User: How does a nanobody grip a site made largely of strands, where glycines leave backbone exposed among a few greasy and polar side chains? The target is a DUF3244 domain-containing protein from Geobacter.

Target sequence: MNTWIKWLPVFLLTIGLATGQAAMAATAWVSVPSTPDISGKVTITGGNLATGSQVTVQIVDPNGTATRQVETADNSGAIRVEFLPGMPGGYLVTVIDQGGNEIGKGSFGYSK

Starting nanobody: EVQLVESGGGLVQAGGSLRLSCVASGIGASLKRMAWYRQPPGNERDWVATISEDFTVYADSVKGRFTVSRDNAKNTLYLQMNSLEPEDTATYYCWDVGRKIWGQGTLVTVSS

Backbone model:
């Protein structure tokens, strides 16, 4: 949700900082390794999320098929998703907040 | 319907360079998410590289030697292959991920 709140002057005195702080708080990050590790896994991480908030991790496989997985940020504001790619090719990762906004994205390649 | 046609294959000596093209034609042709694959003689088709609007990823065996690019005005995908080795000998195919269509392939032979 990228809606900016424009309210009456009295309301703005009480909410204006919250609107700006909410937009500035969208400094969450996502990290996607470019290749699987030695065990064949890709570990997708993210941080600076609100504790307990949910995000959707979308992975598009080499055939264009999307899978989606909901993850909940832990007490440190972090997420961690392990993915085992099944087919060789390029994968696209997008992490989306509850409002439908992209938090981050990345890609990895898997070669047999 | 959209069709993909590869070209630019041929015989090249080891250490040489070659540039392949893949032209998308037909009503509604456009390039979005595209990939290069190759099939060495007597072997399975291997992933080479994937390009999307935001990302390009390469198989480990070609990183630093191959570069994927595209010219959207010409609906053409390119594969620049440098420092070619005999192991790069294969029929090269382009793949349209969204439409799930292959080109017919172009043969690259790298001699020692």
């Amino acid at each position: 949700m990228n809606t900016w709140i424009k309210w009456l002057p009295v309301f703005l005195l009480t909410i204006g900082l919250a609107t700006g702080q909410a937009a500035m708080a969208a400094t969450a990050w996502v990290s996607v390794p470019s290749t699987p590790d030695i065990s064949g896994k890709v570990t997708i991480t993210g941080g600076n999320l609100a504790t307990g908030s949910q995000v959707t991790v979308q992975i598009v496989d080499p055939n264009g098929t999307a899978t989606r997985q909901v993850e909940t940020a832990d007490n440190s504001g972090a997420i961690r998703v392990e993915f085992l790619p099944g087919m060789p090719g390029g994968y696209l990762v997008t992490v989306i907040d509850q409002g439908g906004n992209e938090i981050g994205k990345g890609s990895f390649g898997y070669s047999k | 319907e959209v069709q993909l046609v590869e070209s630019g294959g041929g015989l090249v000596q080891a250490g040489g360079s070659l540039r392949l093209s893949c032209v998308a034609s037909g009503i509604g042709a456009s390039l979005k998410r595209m990939a290069w694959y190759r099939q060495p003689p007597g072997n399975e088709r291997d992933w080479v590289a994937t390009i999307s609007e935001d990302f390009t990823v390469y198989a480990d065996s070609v990183k630093g030697r191959f570069t994927v690019s595209r010219d959207n005005a010409k609906n053409t995908l390119y594969l620049q292959m440098n420092s070619l080795e005999p192991e790069d000998t294969a029929t090269y195919y382009c793949w349209d991920v969204g439409r799930k269509i292959w080109g017919q392939g172009t043969l690259v032979t790298v001699s020692s």

Expert: Such a surface offers shallow packing and backbone hydrogen bonds. All structures and binding effects here are predictions, not experimental findings. Numbering is sequential along each chain, not an antibody scheme.

Initially, the binder's framework W47 lies across target P88, G89, G90, G109 and Y110. In CDR2, D54, F55 and V57 follow the target strand from K105 to F108. CDR1's R33 reaches target D61, G90 and L92, while CDR3 meets target N63.

User: What happens with V57K and W95F?

Expert: Computed binding goes down sharply. V57 packs against target S107 and F108, and CDR3's W95 grazes target P62 and N63. The variant has no reliable pose, so neither the added charge nor the smaller ring can be singled out.

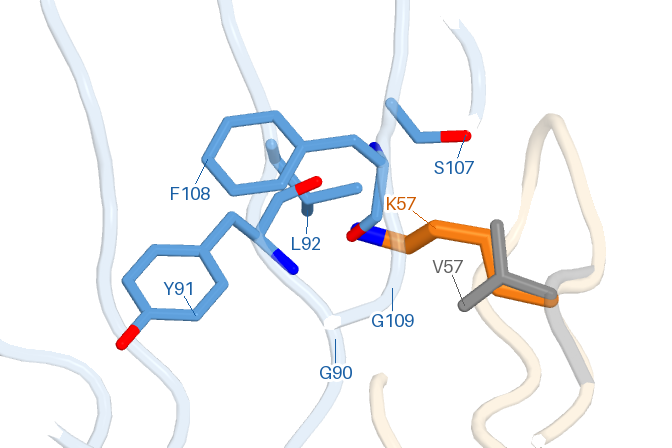
V57K overlaid on the earlier pose near target S107 and F108, with the old side chain gray, the new orange and target residues blue. In every panel, a dashed line is a polar contact in that particular model; a bond that most other predictions lack is treated as absent in the text.

User: And D54Y with W95Y?

Expert: Computed binding goes down. Y54 still touches target K105 but cannot form aspartate's salt bridge, a plausible cost. Y95 remains peripheral, while binder F55 loses target K105 and G106, and W47 loses target G90.

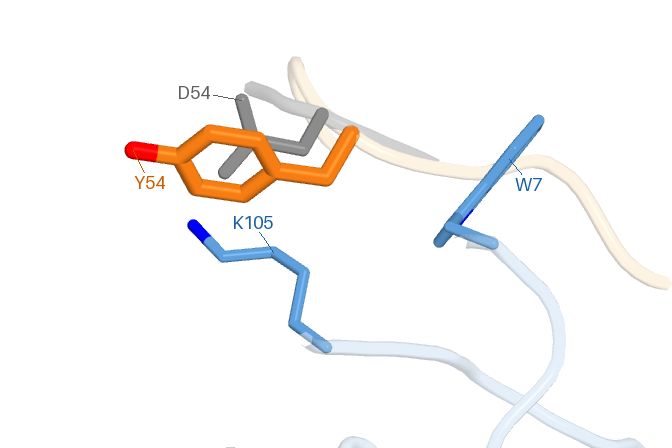
D54Y with target W7 and K105.

User: What about D54N and F55W?

Expert: Computed binding goes far down, with no dependable pose. The mutations remove the charge facing target K105 and enlarge the ring lying on target L92 and K105 through S107. Either could be responsible.

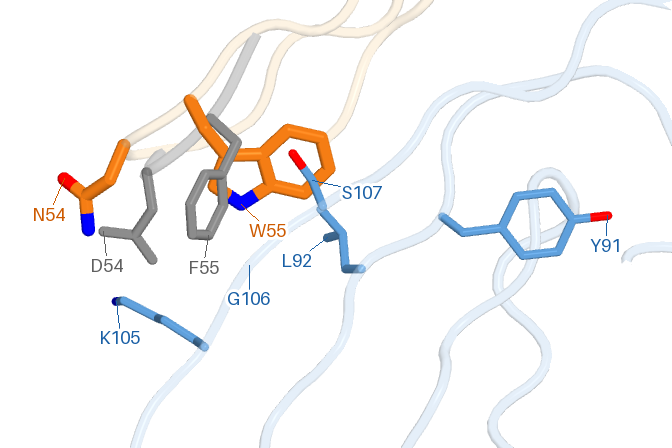
D54N and F55W overlaid on the earlier pose near target L92 and K105.

User: V57Y with K100M?

Expert: Down goes computed binding, steeply, and the placement is uncertain. Tyrosine may crowd valine's spot on target S107 and F108, while methionine lacks the amine that lets K100 hydrogen-bond to target N63's backbone.

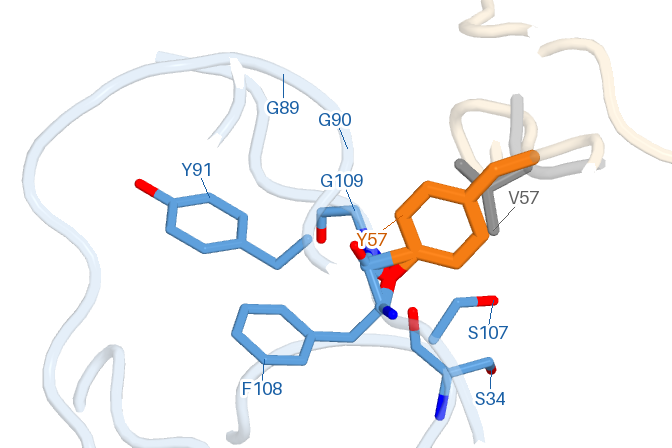
V57Y near target S107 and F108.

User: What does F55L do?

Expert: Computed binding goes up, making this the best design so far. Leucine keeps phenylalanine's contacts with target L92, K105, G106 and S107. Binder S52 now meets target L92, and W95 hydrogen-bonds to target P62's backbone, although R33 loses its bond to target G90 and W47 loses target P88 and Y110. The smaller side chain may let the binder settle differently.

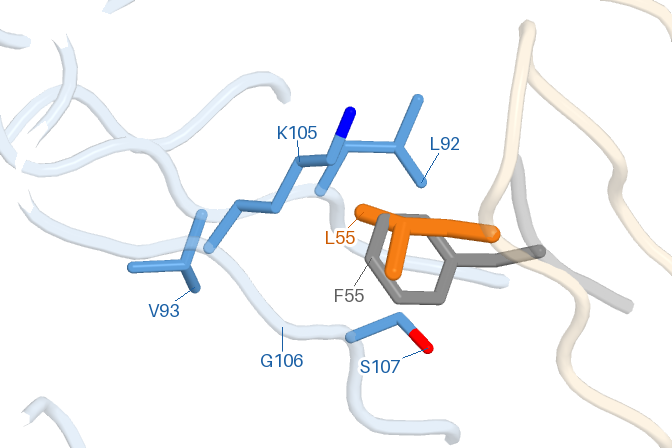
F55L with target L92 and K105 through S107.

User: With L55 carried forward, what about T50N?

Expert: Computed binding goes down a long way. CDR2's T50 only brushes target G90, whereas asparagine packs against it. However, S52 leaves target L92 and D54's salt bridge breaks, suggesting that the closer contact displaces the loop.

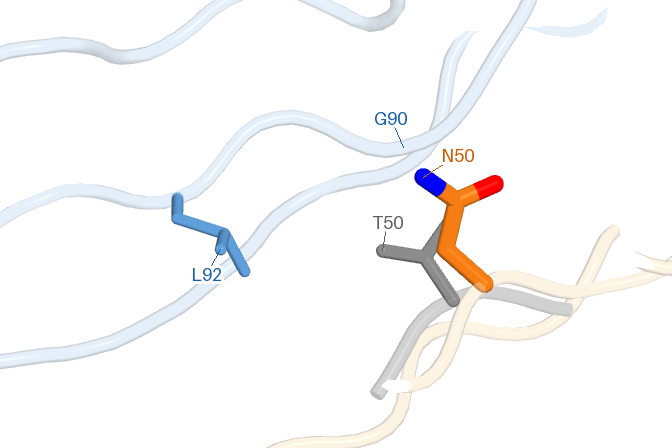
T50N with target G90 and L92.

User: D54Y together with T56I?

Expert: Computed binding goes down heavily, and no pose is trustworthy. Tyrosine again removes the charge paired with target K105. T56 hardly contacts target S107, and isoleucine's contribution cannot be separated.

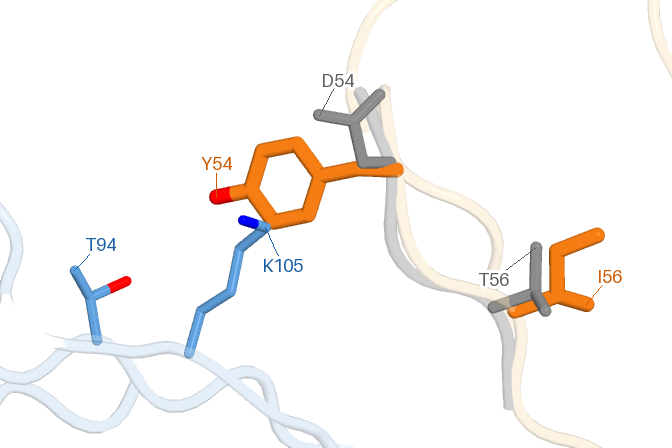
D54Y and T56I near target T94 and K105.

User: How about S52L and V97A?

Expert: Computed binding holds about level, so neither is kept. L52 adds target Y91 to serine's contact with L92, and A97, like valine, only skims the target loop around P62. Binder W47 and T50 gain packing while R33 and V57 lose some, perhaps an even trade.

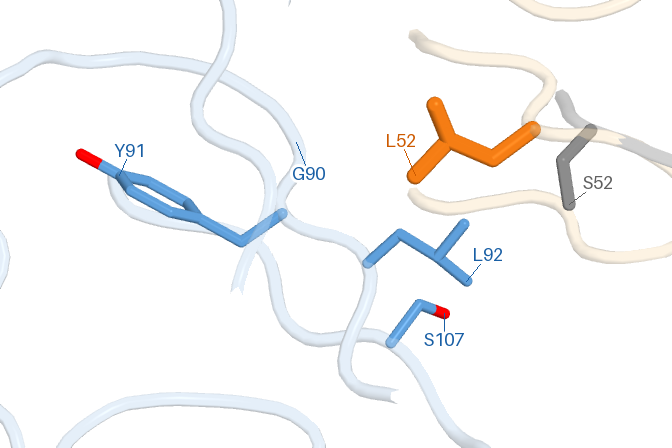
S52L with target Y91 and L92.

User: L55I with A59N?

Expert: There is a large step down in computed binding. Isoleucine keeps target K105 and G106 but loses L92 and S107, possibly because it branches nearer the backbone than leucine. CDR2's position 59 just grazes target S111 either way.

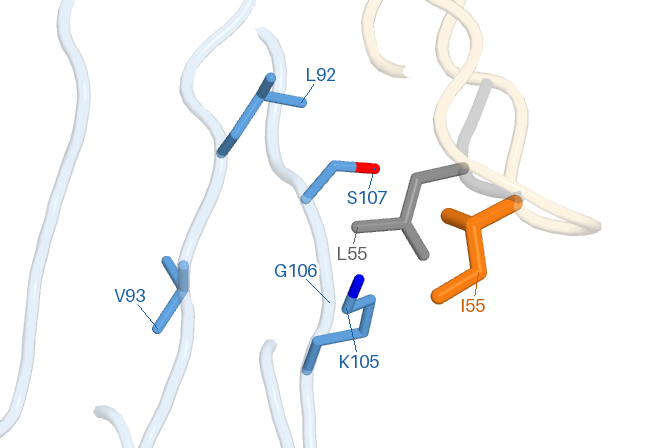
L55I with target L92 and K105 through S107.

User: And S52V with A59Y?

Expert: Computed binding goes down markedly. Both enlarge small residues, one against target L92 and one near target S111, but without a credible pose the contacts offer no explanation.

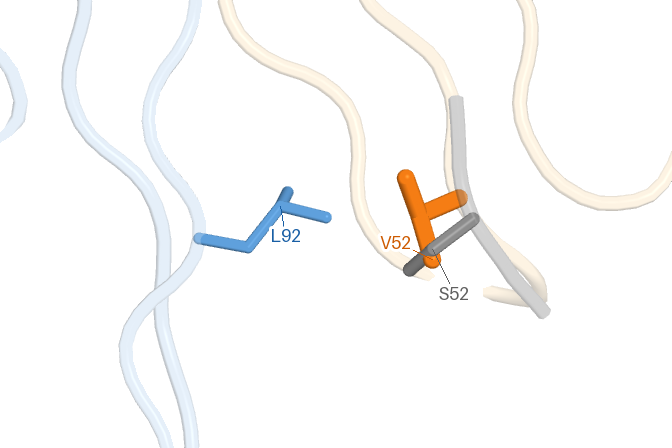
S52V beside target L92.

User: What about L55V alone?

Expert: Computed binding goes far down. Leucine's packing on target L92 and K105 through S107 shrinks to a faint touch on S107. Valine seems too short, and the isoleucine variant suggests that early branching also suits this spot poorly.

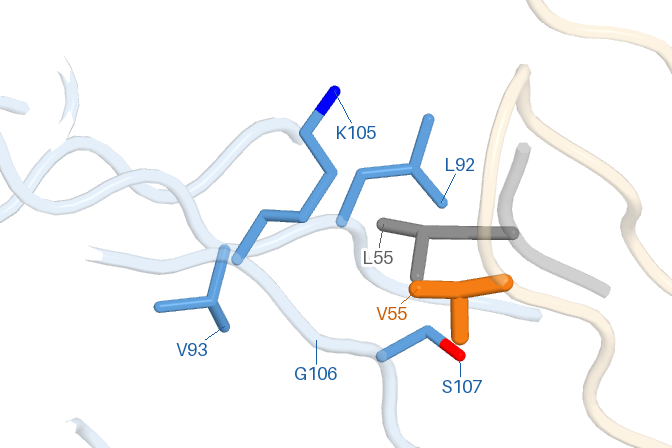
L55V with target L92 and K105 through S107.

User: S52R with V57I?

Expert: This pair sends computed binding steeply down and leaves the pose unresolved. Arginine brings bulk and charge to serine's place by target L92, and isoleucine enlarges the residue on target S107 and F108. Their effects cannot be separated.

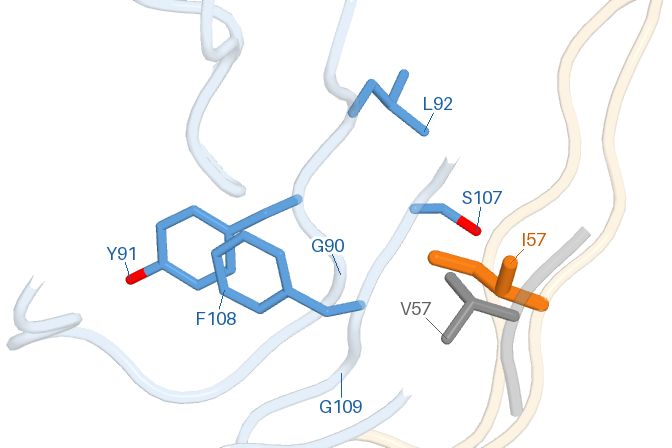
V57I near target S107 and F108.

User: What comes of D54T and L55K?

Expert: Computed binding goes down substantially. The binder shifts, with T54 hydrogen-bonding to target S107 and K55 to target S34. These bonds apparently cannot replace the salt bridge to target K105 and the packing of L55 and S52 on target L92.

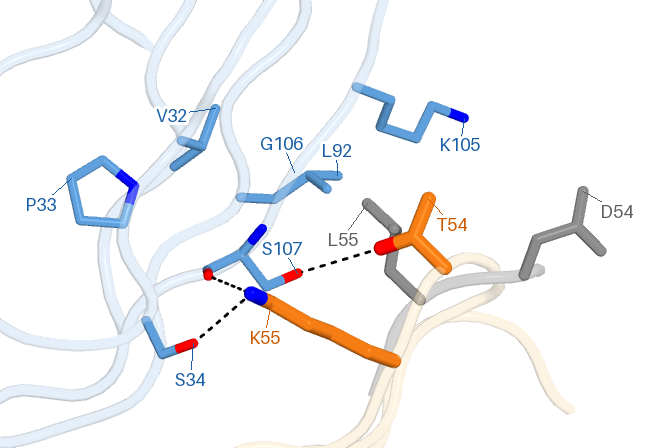
D54T and L55K with target S34, L92, K105 and S107.

User: And R33L with V97Y?

Expert: Computed binding goes up, and this becomes the best design so far. L33 keeps arginine's contact with target L92 and adds V60, a nonpolar match. Where valine only skimmed, Y97 packs against target D61, P62 and G64 and hydrogen-bonds to G90's backbone. Binder T50 also meets target G90. Either mutation, or both, may contribute.

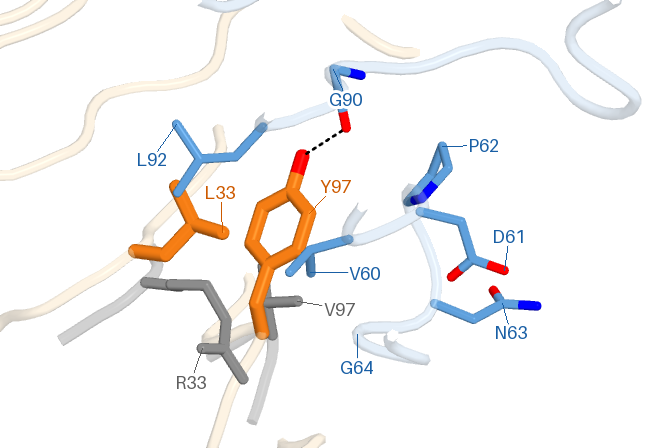
R33L and V97Y with target V60 through G64, G90 and L92.

User: Keeping those, what does K100Y do?

Expert: Computed binding goes down sharply, with no convincing pose. K100 hydrogen-bonds to the backbone of target N63 and G64. Tyrosine, like methionine earlier, lacks the flexible, charged donor that probably suits those carbonyls.

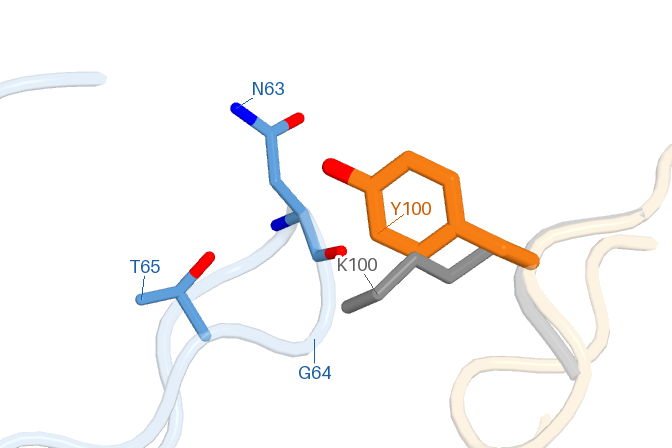
K100Y overlaid on the earlier pose near target N63 and G64.

User: L33Y and Y97R?

Expert: They take computed binding far down. Y33 loses target V60 and scarcely reaches L92. R97 lies along target P62 through G64 without tyrosine's bond to G90. A new bond from binder Y37 to target P88's backbone apparently fails to compensate.

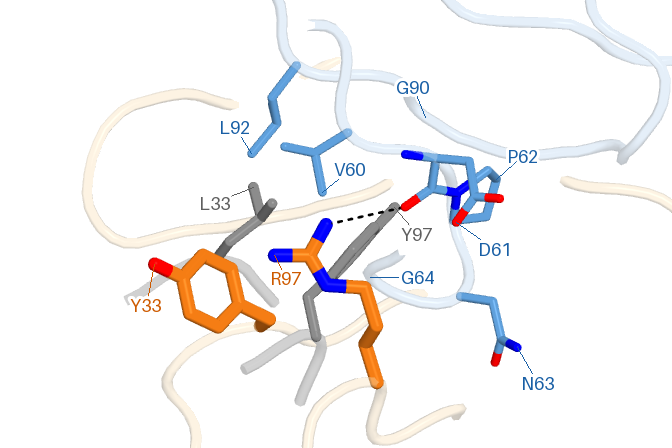
L33Y and Y97R with target V60 through G64, G90 and L92.

User: D54E with L55W?

Expert: Computed binding goes down greatly, and the pose is unreliable. Glutamate keeps the charge for target K105 but is longer. Tryptophan may be too bulky for that strand, though it has appeared only alongside mutations at position 54.

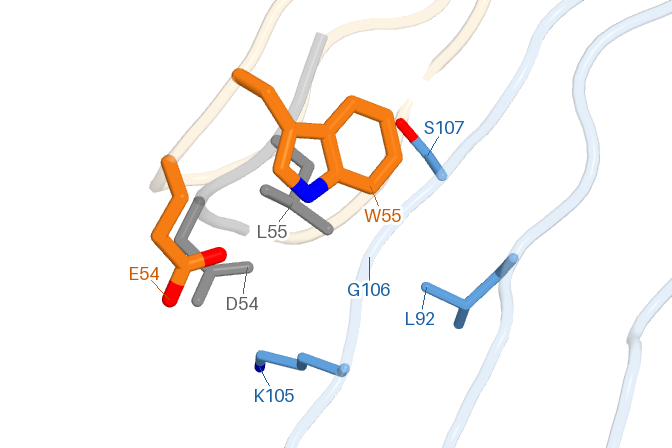
D54E and L55W near target L92 and K105.

User: What about L33I and A59E?

Expert: Computed binding goes up, and both are kept. I33 holds target L92 but gives up V60, while E59, like alanine, only brushes target S111. Binder L55 regains target L92, and T50 loses target G90. Better packing around L92 might help, but the contacts do not clearly explain the gain.

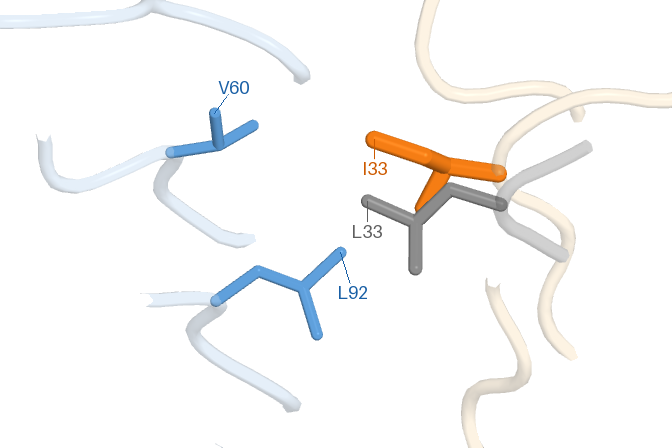
L33I with target V60 and L92.

User: Which design is best overall?

Expert: The one carrying R33I, F55L, A59E and V97Y. Its computed binding is far above the start's, and its interface is predicted with confidence.

Final nanobody: EVQLVESGGGLVQAGGSLRLSCVASGIGASLKIMAWYRQPPGNERDWVATISEDLTVYEDSVKGRFTVSRDNAKNTLYLQMNSLEPEDTATYYCWDYGRKIWGQGTLVTVSS

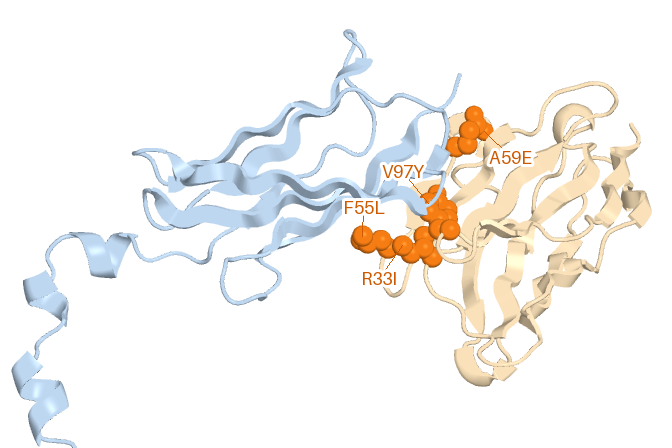
The whole final complex, target pale blue and binder pale orange, with side chains that differ from the start as orange spheres.

User: What does this target want from a binder?

Expert: The predictions favor compact nonpolar side chains on its strands: leucine at binder position 55, isoleucine or leucine at 33 against target L92, and valine at 57 against target S107 and F108. Binder W47 stays flat over the target's glycines, and D54 supplies the negative charge for target K105. Around the target's P62 loop, the favored CDR3 combines packing with hydrogen bonds to backbone: W95 to target P62, Y97 to target G90, and K100 to target N63 and G64.

The clearest things to avoid, each tested alone, are valine at 55, asparagine at 50 and tyrosine at 100. Every variant replacing D54 or V57 also lowers computed binding, though always with a second mutation, so those preferences are less certain.